User: The target is RecX, a regulatory protein from Alteromonadaceae. Where does this antibody Fv sit on it?

Target: MSDSNRKIITEAIIRMLARREHSVVEILRKLTLKGYDERECVPIVTELRETGVQSDARFAEAKIRSLQHRGVGPVRLKNELSQHDIDEDIINAAIAEADTDWFALALAAKEKKFGLALPEDVKQRQKQMQFLRYRGFTHSQIQYAINGE

Starting Fv: VH: DVQLQESGPSLVKPSQTLSLTCSVTGDSITSIYRSWIRKFPGNRLEYMGYVGDDDSAIYNPSLKSRISITRDTSKNQYYLDLNSVTTEDTATYYCANNRLRYWGQGTLVTVSA VL: DIVLTQSPATLSVTPGNSVSLSCRASQSVGFYLHWYQQKSHESPRLLIKYIAMRESGIPSRFSGSGSGTDFTLSINSVETEDFGMYFCQQSQQDLITFGGGTKLEIK

In silico complex, binder last:
Amino acid sequence: MSDSNRKIITEAIIRMLARREHSVVEILRKLTLKGYDERECVPIVTELRETGVQSDARFAEAKIRSLQHRGVGPVRLKNELSQHDIDEDIINAAIAEADTDWFALALAAKEKKFGLALPEDVKQRQKQMQFLRYRGFTHSQIQYAINGE
Amino acid sequence: DVQLQESGPSLVKPSQTLSLTCSVTGDSITSIYRSWIRKFPGNRLEYMGYVGDDDSAIYNPSLKSRISITRDTSKNQYYLDLNSVTTEDTATYYCANNRLRYWGQGTLVTVSA
Amino acid sequence: DIVLTQSPATLSVTPGNSVSLSCRASQSVGFYLHWYQQKSHESPRLLIKYIAMRESGIPSRFSGSGSGTDFTLSINSVETEDFGMYFCQQSQQDLITFGGGTKLEIK
């Protein structure tokens, strides 16, 4: 691996991380899409992970804040983090640290999409339930949001 | 801590259905893929398939007509059903999480007449 | 299917010596190559993910290298606790496959 290639790859990674936190898998995928050789990329990313320049834990914390802001529920949030191949203990710790009021978040998501009024009939109720299920809320969170309780 | 535990019969007769349960503690199964793997005598590992967060499943093509992987999120359990077993299905069966980082301790299932 | 071929099938080593275990893929797996250790009567244990990234708690004497189709697990100064089976695994495709394994045993 030449010093020139190492510098170019390292600078690309630093630019990614300067914009936001990234998972290890996300960095490797982006480098591959840009045409960089995996033989050169993997050792560099490994070193940056070991020195703490890259952190899956910080990525998880930042991603949780972003998803919560978009009204995403805990089921979908955990699935999206798992697609980044982040250790389940790291995911669970980050969710616990966030200490999110999932019931309030589900209610806010329902109110933003459908307004404050309770659903008028079974068809409207099913539509609202399906939307909140797609957002990744649990059954109890959905019931709370729809009933206003 | 995440833990997985297989349970089910250790002896199954040919032509019967092998049914196993994976019980998960320390993590919810609602949001990630859950896998079954088996290890044959002679140390060969075979990935059998997984069930996803939408209850869809992906199966090893060699097993597709015989295998079913399902889950019950209220019990935090997922299941393997393998139909019409033969002695070739004798193996140690493991459940594992997404990305195969956490594995159960394994259960030996013998298929014998 | 992507076939992973591990060699040698058995590797006899005196503790303190270093070894290399080979895994060759029938087609490129990119960086989606992982290594597992399985000791007798235990479940497989993830050692290294994405070619070279050691899992938490894995000693630094374990290292991985390679790319594309040819991969190596190296163990510097083998210890008695290291004896057992070693498997490579690819996750490039939805159908995950494992290598046939290398048995590391005392010489």
């Amino acid at each position: 691996m030449s010093d020139s290639n190492r510098k170019i790859i390292t600078e690309a990674i630093i630019r990614m991380l300067a914009r936001r936190e990234h998972s290890v898998v996300e960095i490797l995928r982006k480098l591959t899409l840009k045409g960089y050789d995996e033989r050169e990329c993997v050792p560099i990313v490994t070193e940056l992970r070991e020195t703490g320049v890259q952190s899956d834990a910080r990525f998880a914390e930042a991603k949780i804040r972003s998803l919560q802001h978009r009204g995403v529920g805990p089921v979908r949030l955990k699935n999206e983090l798992s697609q980044h191949d982040i250790d389940e203990d790291i995911i669970n710790a980050a969710i616990a640290e966030a200490d999110t009021d999932w019931f309030a978040l589900a209610l806010a998501a329902k109110e933003k999409k459908f307004g404050l009024a309770l659903p008028e009939d079974v068809k409207q109720r099913q539509k609202q339930m399906q939307f909140l299920r797609y957002r990744g809320f649990t059954h109890s969170q959905i019931q709370y949001a729809i009933n206003g309780e | 801590d995440v833990q997985l535990q297989e349970s089910g019969p250790s002896l199954v007769k040919p032509s019967q259905t092998l049914s196993l349960t994976c019980s998960v503690t320390g993590d919810s199964i609602t949001s990630i893929y859950r896998s079954w793997i088996r290890k044959f005598p002679g140390n060969r590992l075979e990935y059998m398939g997984y069930v996803g967060d939408d209850d869809s499943a992906i199966y090893n093509p060699s097993l597709k007509s015989r295998i079913s992987i399902t889950r019950d999120t209220s019990k935090n359990q997922y299941y393997l059903d393998l139909n019409s077993v033969t002695t070739e299905d004798t193996a140690t069966y493991y459940c594992a999480n997404n990305r195969l980082r956490y594995w159960g301790q394994g259960t030996l299932v013998t298929v014998s007449a | 299917d992507i076939v992973l071929t591990q060699s040698p099938a058995t590797l006899s080593v005196t503790p303190g010596n270093s070894v290399s275990l080979s895994c060759r893929a029938s087609q490129s797996v990119g960086f989606y190559l992982h290594w597992y250790q399985q000791k007798s009567h235990e479940s497989p244990r993830l050692l290294i993910k994405y070619i070279a990234m050691r899992e938490s708690g894995i000693p630094s004497r374990f290292s991985g290298s390679g790319s594309g189709t040819d991969f190596t697990l190296s163990i510097n100064s083998v210890e008695t606790e290291d004896f057992g089976m070693y498997f490579c695994q690819q996750s490039q495709q939805d159908l995950i496959t494992f290598g046939g394994g290398t048995k590391l045993e005392i010489k």

Model: On a mostly helical surface, with a greasy patch around Val25, Leu28 and Val42 and an acidic stretch from Asp85 to Asp89. Numbering is sequential along each chain. Every structure and outcome here is a model's prediction, untested by experiment.

User: What does light F31L do?

Model: Light Phe31 rests against the target's Leu28. This candidate is predicted to bind worse than the starting design. Leucine still meets Leu28 and adds Glu38, but may fill the space less well than a ring. Elsewhere, heavy Arg101 trades its salt bridge with the target's Asp87 for one with Asp85.

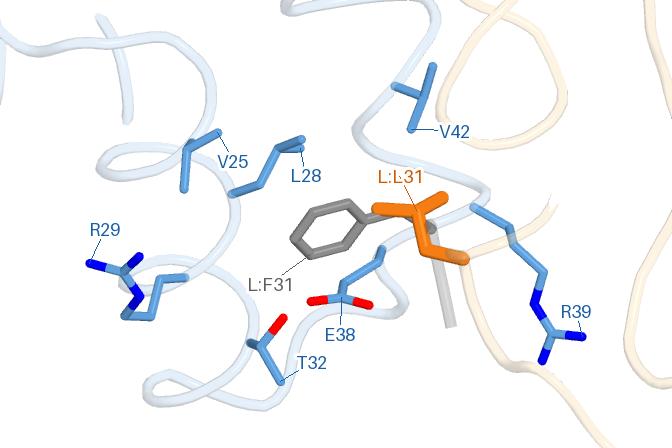
Light F31L near the target's Leu28 and Glu38, with the old side chain gray, the new one orange and target residues blue. The close-ups each come from a single predicted structure, whose polar contacts are dashed; the text counts only contacts that most of the models share.

User: And heavy D27S + N98D + Y102L with light F31V?

Model: Heavy Asp27 forms a salt bridge with the target's Lys78 and a hydrogen bond to Asn92. Heavy Asn98 grazes Ser82 and Glu88, heavy Tyr102 hydrogen-bonds to Asp87 and Asp89, and light Phe31 covers Leu28. The combination badly underperforms in silico, with no reliable placement on the target. Losing several contacts probably hurts, but no single change can be blamed.

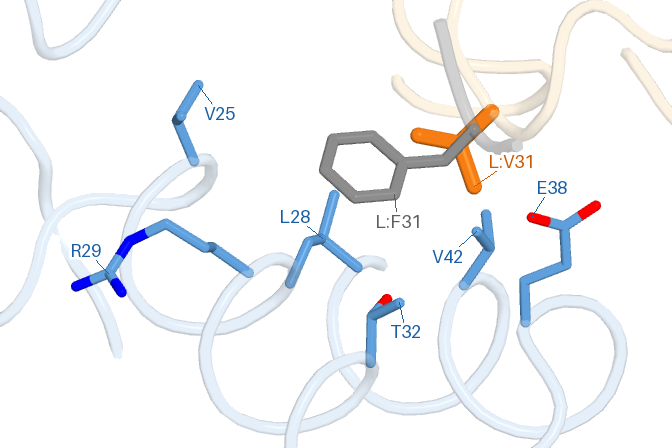
Light F31V beside the target's Val25, Leu28 and Arg29.

User: What about light Y50N?

Model: Light Tyr50 lies against the target's Val25 and Asp85, hydrogen-bonding to the latter. With asparagine, predicted binding is far worse, and no dependable complex emerges. The short amide probably cannot both cover the valine and reach the aspartate.

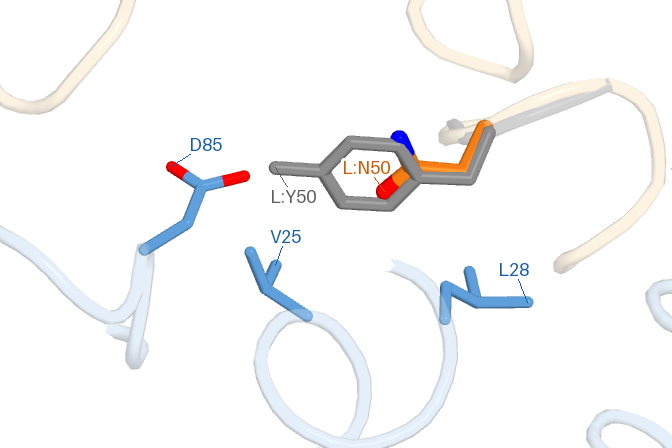
Light Y50N laid onto the earlier design's pose, near the target's Val25 and Asp85.

User: How about heavy R34W + D53L with light G30T + Q92Y?

Model: Heavy Asp53 touches and hydrogen-bonds to the target's Asn79. Heavy Arg34 only brushes Glu88, light Gly30 brushes Glu38, and light Gln92 has no lasting contact. This candidate is predicted to bind about as well as the starting design. Heavy Leu53 merely skims Asn79, light Thr30 skims Glu38, and neither new aromatic engages. The hydrogen bond to Asn79 may be dispensable, or its loss offset.

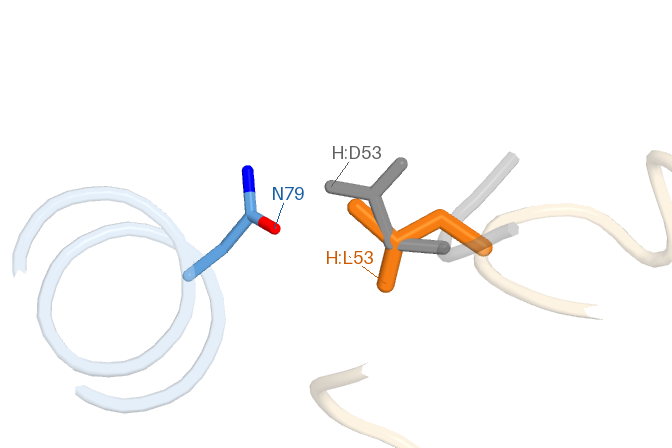
Heavy D53L beside the target's Asn79.

User: And heavy S31D + R101K with light Y50F + R54L?

Model: Heavy Ser31 sits against the target's Lys78, and heavy Arg101 pairs with Asp87. Light Tyr50 meets Val25 and Asp85, while light Arg54 pairs with Glu50 and bonds to Arg49 through backbone. The set is predicted to bind much worse, and its position is unresolved. Removing a hydroxyl and a positive charge that face acids could contribute.

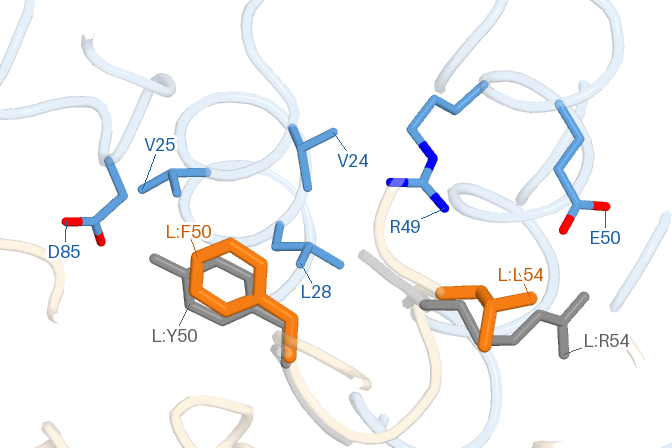
Light Y50F + R54L near the target's Val25, Arg49, Glu50 and Asp85.

User: What does heavy S31D do alone?

Model: It replaces the serine touching the target's Lys78, and it underperforms in silico. Rather than pairing with that lysine, the aspartate lands near the target's Glu88, suggesting repulsion.

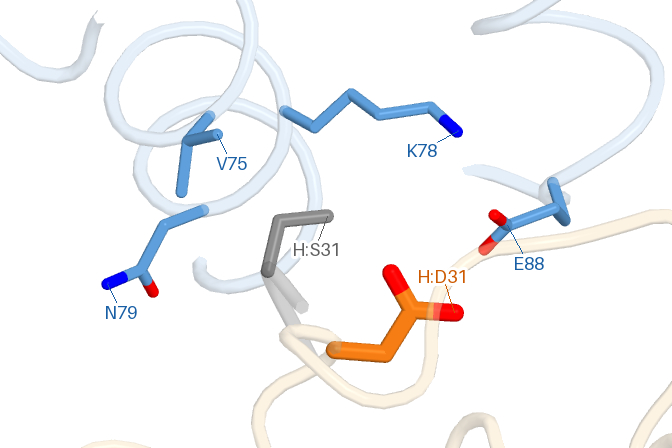
Heavy S31D near the target's Lys78 and Glu88.

User: What about light F31T?

Model: Threonine replaces the ring on the target's Leu28. Predicted binding is far worse, with no trustworthy arrangement of the complex. A small polar side chain likely leaves that leucine uncovered.

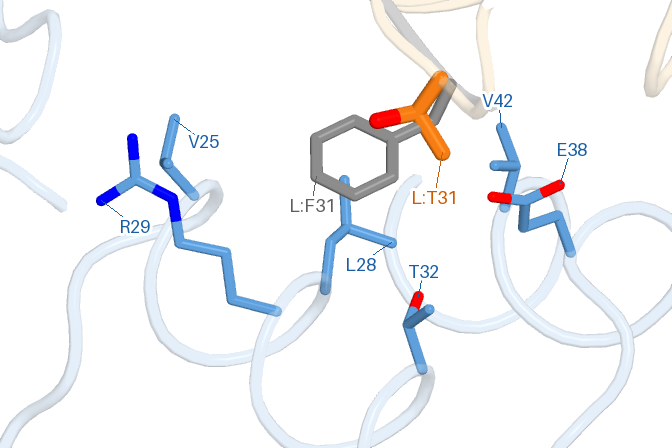
Light F31T laid onto the earlier design's pose, near the target's Leu28 and Arg29.

User: And heavy I32M + N98L with light Y32F + Y50T?

Model: Heavy Ile32 presses on the target's Ser82 and Glu88, which heavy Asn98 grazes. Light Tyr32 hydrogen-bonds to Arg29, and light Tyr50 spans Val25 and Asp85. Together these changes are predicted to bind worse. Heavy Met32 keeps only Glu88, which heavy Leu98 skims. Light Thr50 still bonds to Asp85, while light Phe32 loses Arg29 but covers Val25 and Asp85, perhaps partly replacing the missing ring.

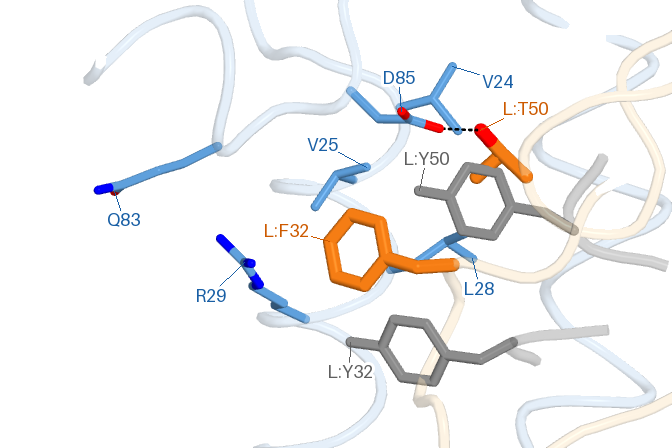
Light Y32F + Y50T near the target's Val25, Arg29 and Asp85.

User: How about heavy D27N + S31A + Y102L with light A52L?

Model: Heavy Asp27 holds the target's Lys78 and Asn92, heavy Ser31 touches Lys78, and heavy Tyr102 bonds to Asp87 and Asp89. Light Ala52 just reaches Val42 and Thr46. In silico, this candidate underperforms. Light Leu52 settles against Val42, Pro43 and Thr46, but light Ile51 loses Val42, and the three heavy positions keep only faint contacts or none. The lost polar bonds plausibly outweigh the added packing.

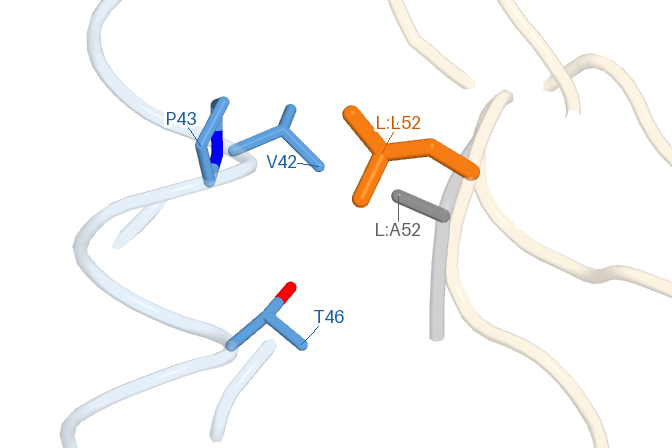
Light A52L beside the target's Val42, Pro43 and Thr46.

User: What does heavy S28E do?

Model: Heavy Ser28 makes only glancing contact with the target's Lys78. Predicted binding is essentially unchanged, so the starting design remains the best design so far. The glutamate finds no steady partner, perhaps because it faces solvent.

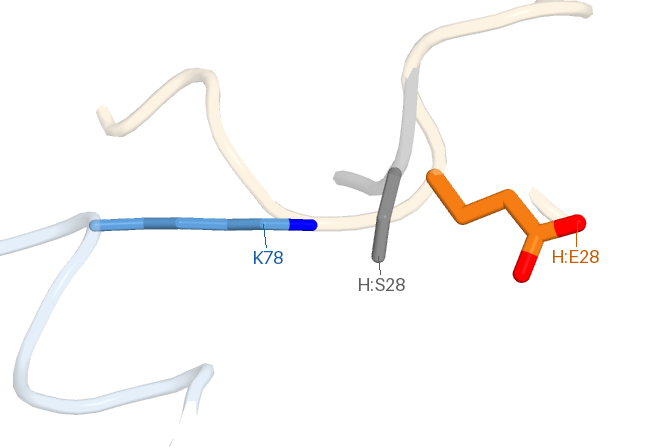
Heavy S28E near the target's Lys78.

User: And heavy S28D + I32N + D53N + R101E?

Model: Heavy Ser28 skims the target's Lys78, Ile32 meets Ser82 and Glu88, Asp53 bonds to Asn79, and Arg101 pairs with Asp87. The candidate underperforms severely in silico and cannot be placed reliably. Reversing the charge facing Asp87 is a plausible cause, though it is not isolated.

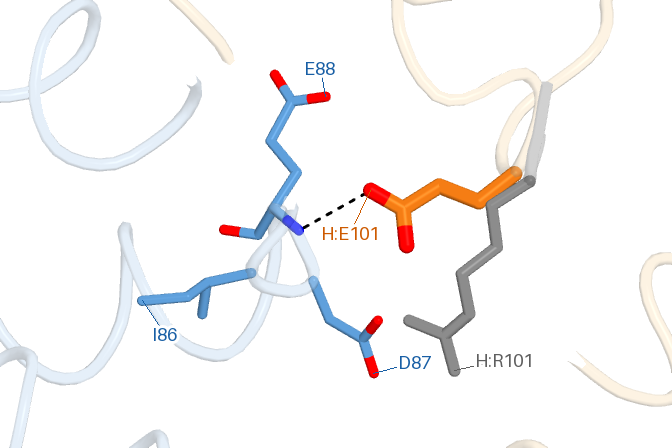
Heavy R101E near the target's Asp87 and Glu88.

User: What about light F31N?

Model: An amide replaces the ring touching the target's Leu28. It is predicted to bind far worse, without a convincing complex. Asparagine probably offers too little nonpolar surface.

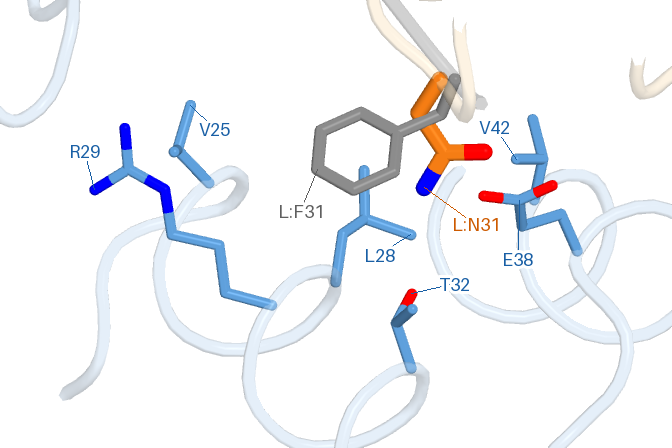
Light F31N laid onto the earlier design's pose, near the target's Val25 and Leu28.

User: And light F31R?

Model: Here the ring on the target's Leu28 gives way to a long, charged side chain. This heavily underperforms in silico, leaving the placement uncertain. Despite the target's nearby Glu38, length and charge seem no substitute for a hydrophobic ring.

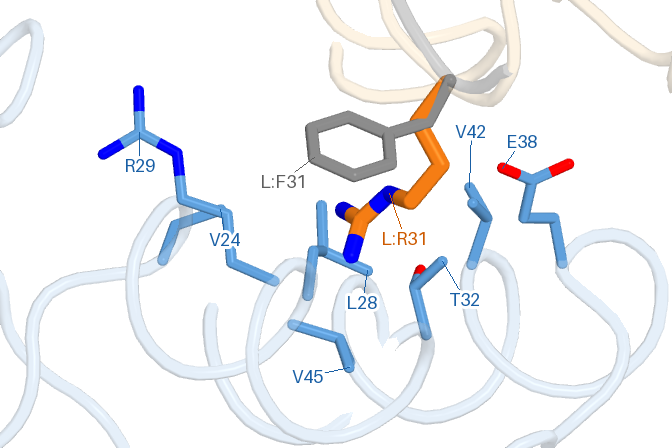
Light F31R laid onto the earlier design's pose, near the target's Leu28 and Glu38.

User: What does heavy T30E do?

Model: Heavy Thr30 lightly touches the target's Val75. The candidate is predicted to bind better and becomes the best design so far. Glutamate only brushes Val75 and Thr138, while heavy Ile32 gains a backbone hydrogen bond to Asn79. The loop may sit more favorably, but the side chain's own contacts explain little.

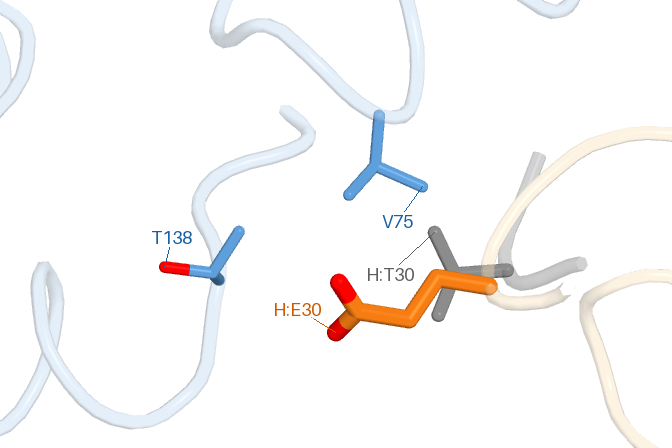
Heavy T30E near the target's Val75 and Thr138.

User: On that background, what about heavy Y33D + D53Y with light G30T + Q92Y?

Model: Heavy Tyr33 and light Gln92 have no stable contacts, heavy Asp53 bonds to the target's Asn79, and light Gly30 grazes Glu38. This candidate outperforms the best design so far in silico, and all four changes are kept. Heavy Tyr53 lies against Val75 and Asn79, and heavy Asp33 skims Asn79. Heavy Glu30 now presses on Val75, and the backbone bond to Asn79 shifts from heavy Ile32 to Ser31. Light Thr30 still only grazes Glu38, and light Tyr92 stays unengaged. Fuller coverage of Val75 may explain the gain, though no change is isolated.

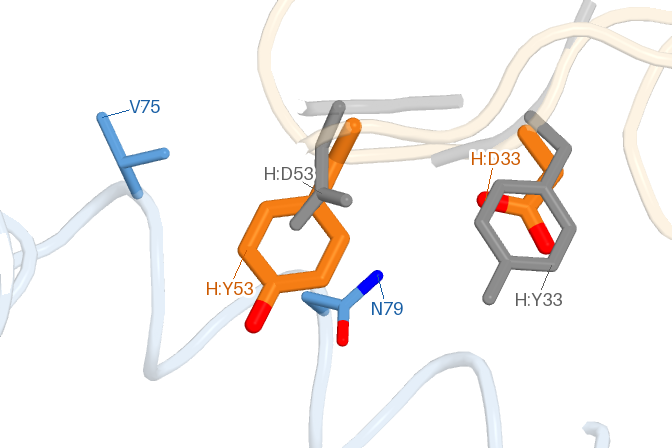
Heavy Y33D + D53Y near the target's Val75 and Asn79.

User: Which design is best overall?

Model: The one carrying heavy T30E + Y33D + D53Y and light G30T + Q92Y. It is predicted to bind far better than the start, with moderate confidence in its interface.

Final Fv: VH: DVQLQESGPSLVKPSQTLSLTCSVTGDSIESIDRSWIRKFPGNRLEYMGYVGYDDSAIYNPSLKSRISITRDTSKNQYYLDLNSVTTEDTATYYCANNRLRYWGQGTLVTVSA VL: DIVLTQSPATLSVTPGNSVSLSCRASQSVTFYLHWYQQKSHESPRLLIKYIAMRESGIPSRFSGSGSGTDFTLSINSVETEDFGMYFCQQSYQDLITFGGGTKLEIK

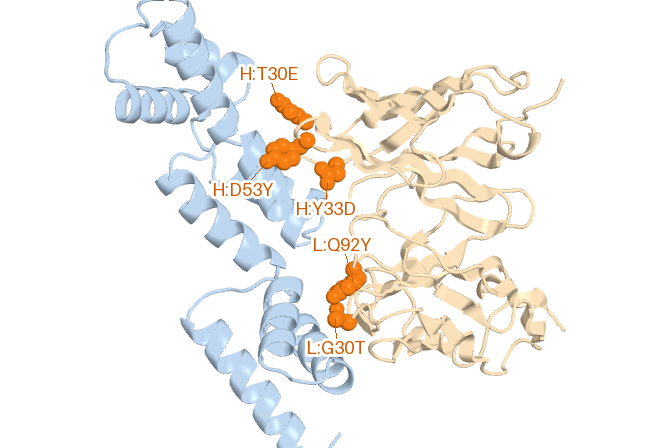
The whole final complex, with the target pale blue, the binder pale orange and side chains that differ from the start as orange spheres.

User: What does this target want from a binder?

Model: The predictions most clearly favor aromatic rings on its greasy patch: light Phe31 on Leu28, and light Tyr50 covering Val25 while bonding to Asp85. Light Ile51 and Met53 extend that nonpolar contact to Val42 and Val45.

The best design meets the target's acids with positive charges and hydrogen-bond donors: heavy Arg99 at Asp85, Arg101 at Asp87, Arg34 at Glu88, Tyr102 at Asp87 and Asp89, and light Arg54 at Glu50. Heavy Asp27 pairs with the target's Lys78. Support for these is less direct, since none is changed alone.

Near the target's Val75 and Asn79, the predictions favor glutamate at heavy 30 and, as part of a combination, tyrosine at heavy 53. They disfavor small, polar or charged replacements for light Phe31, asparagine at light 50, and aspartate at heavy 31, close to the target's Glu88.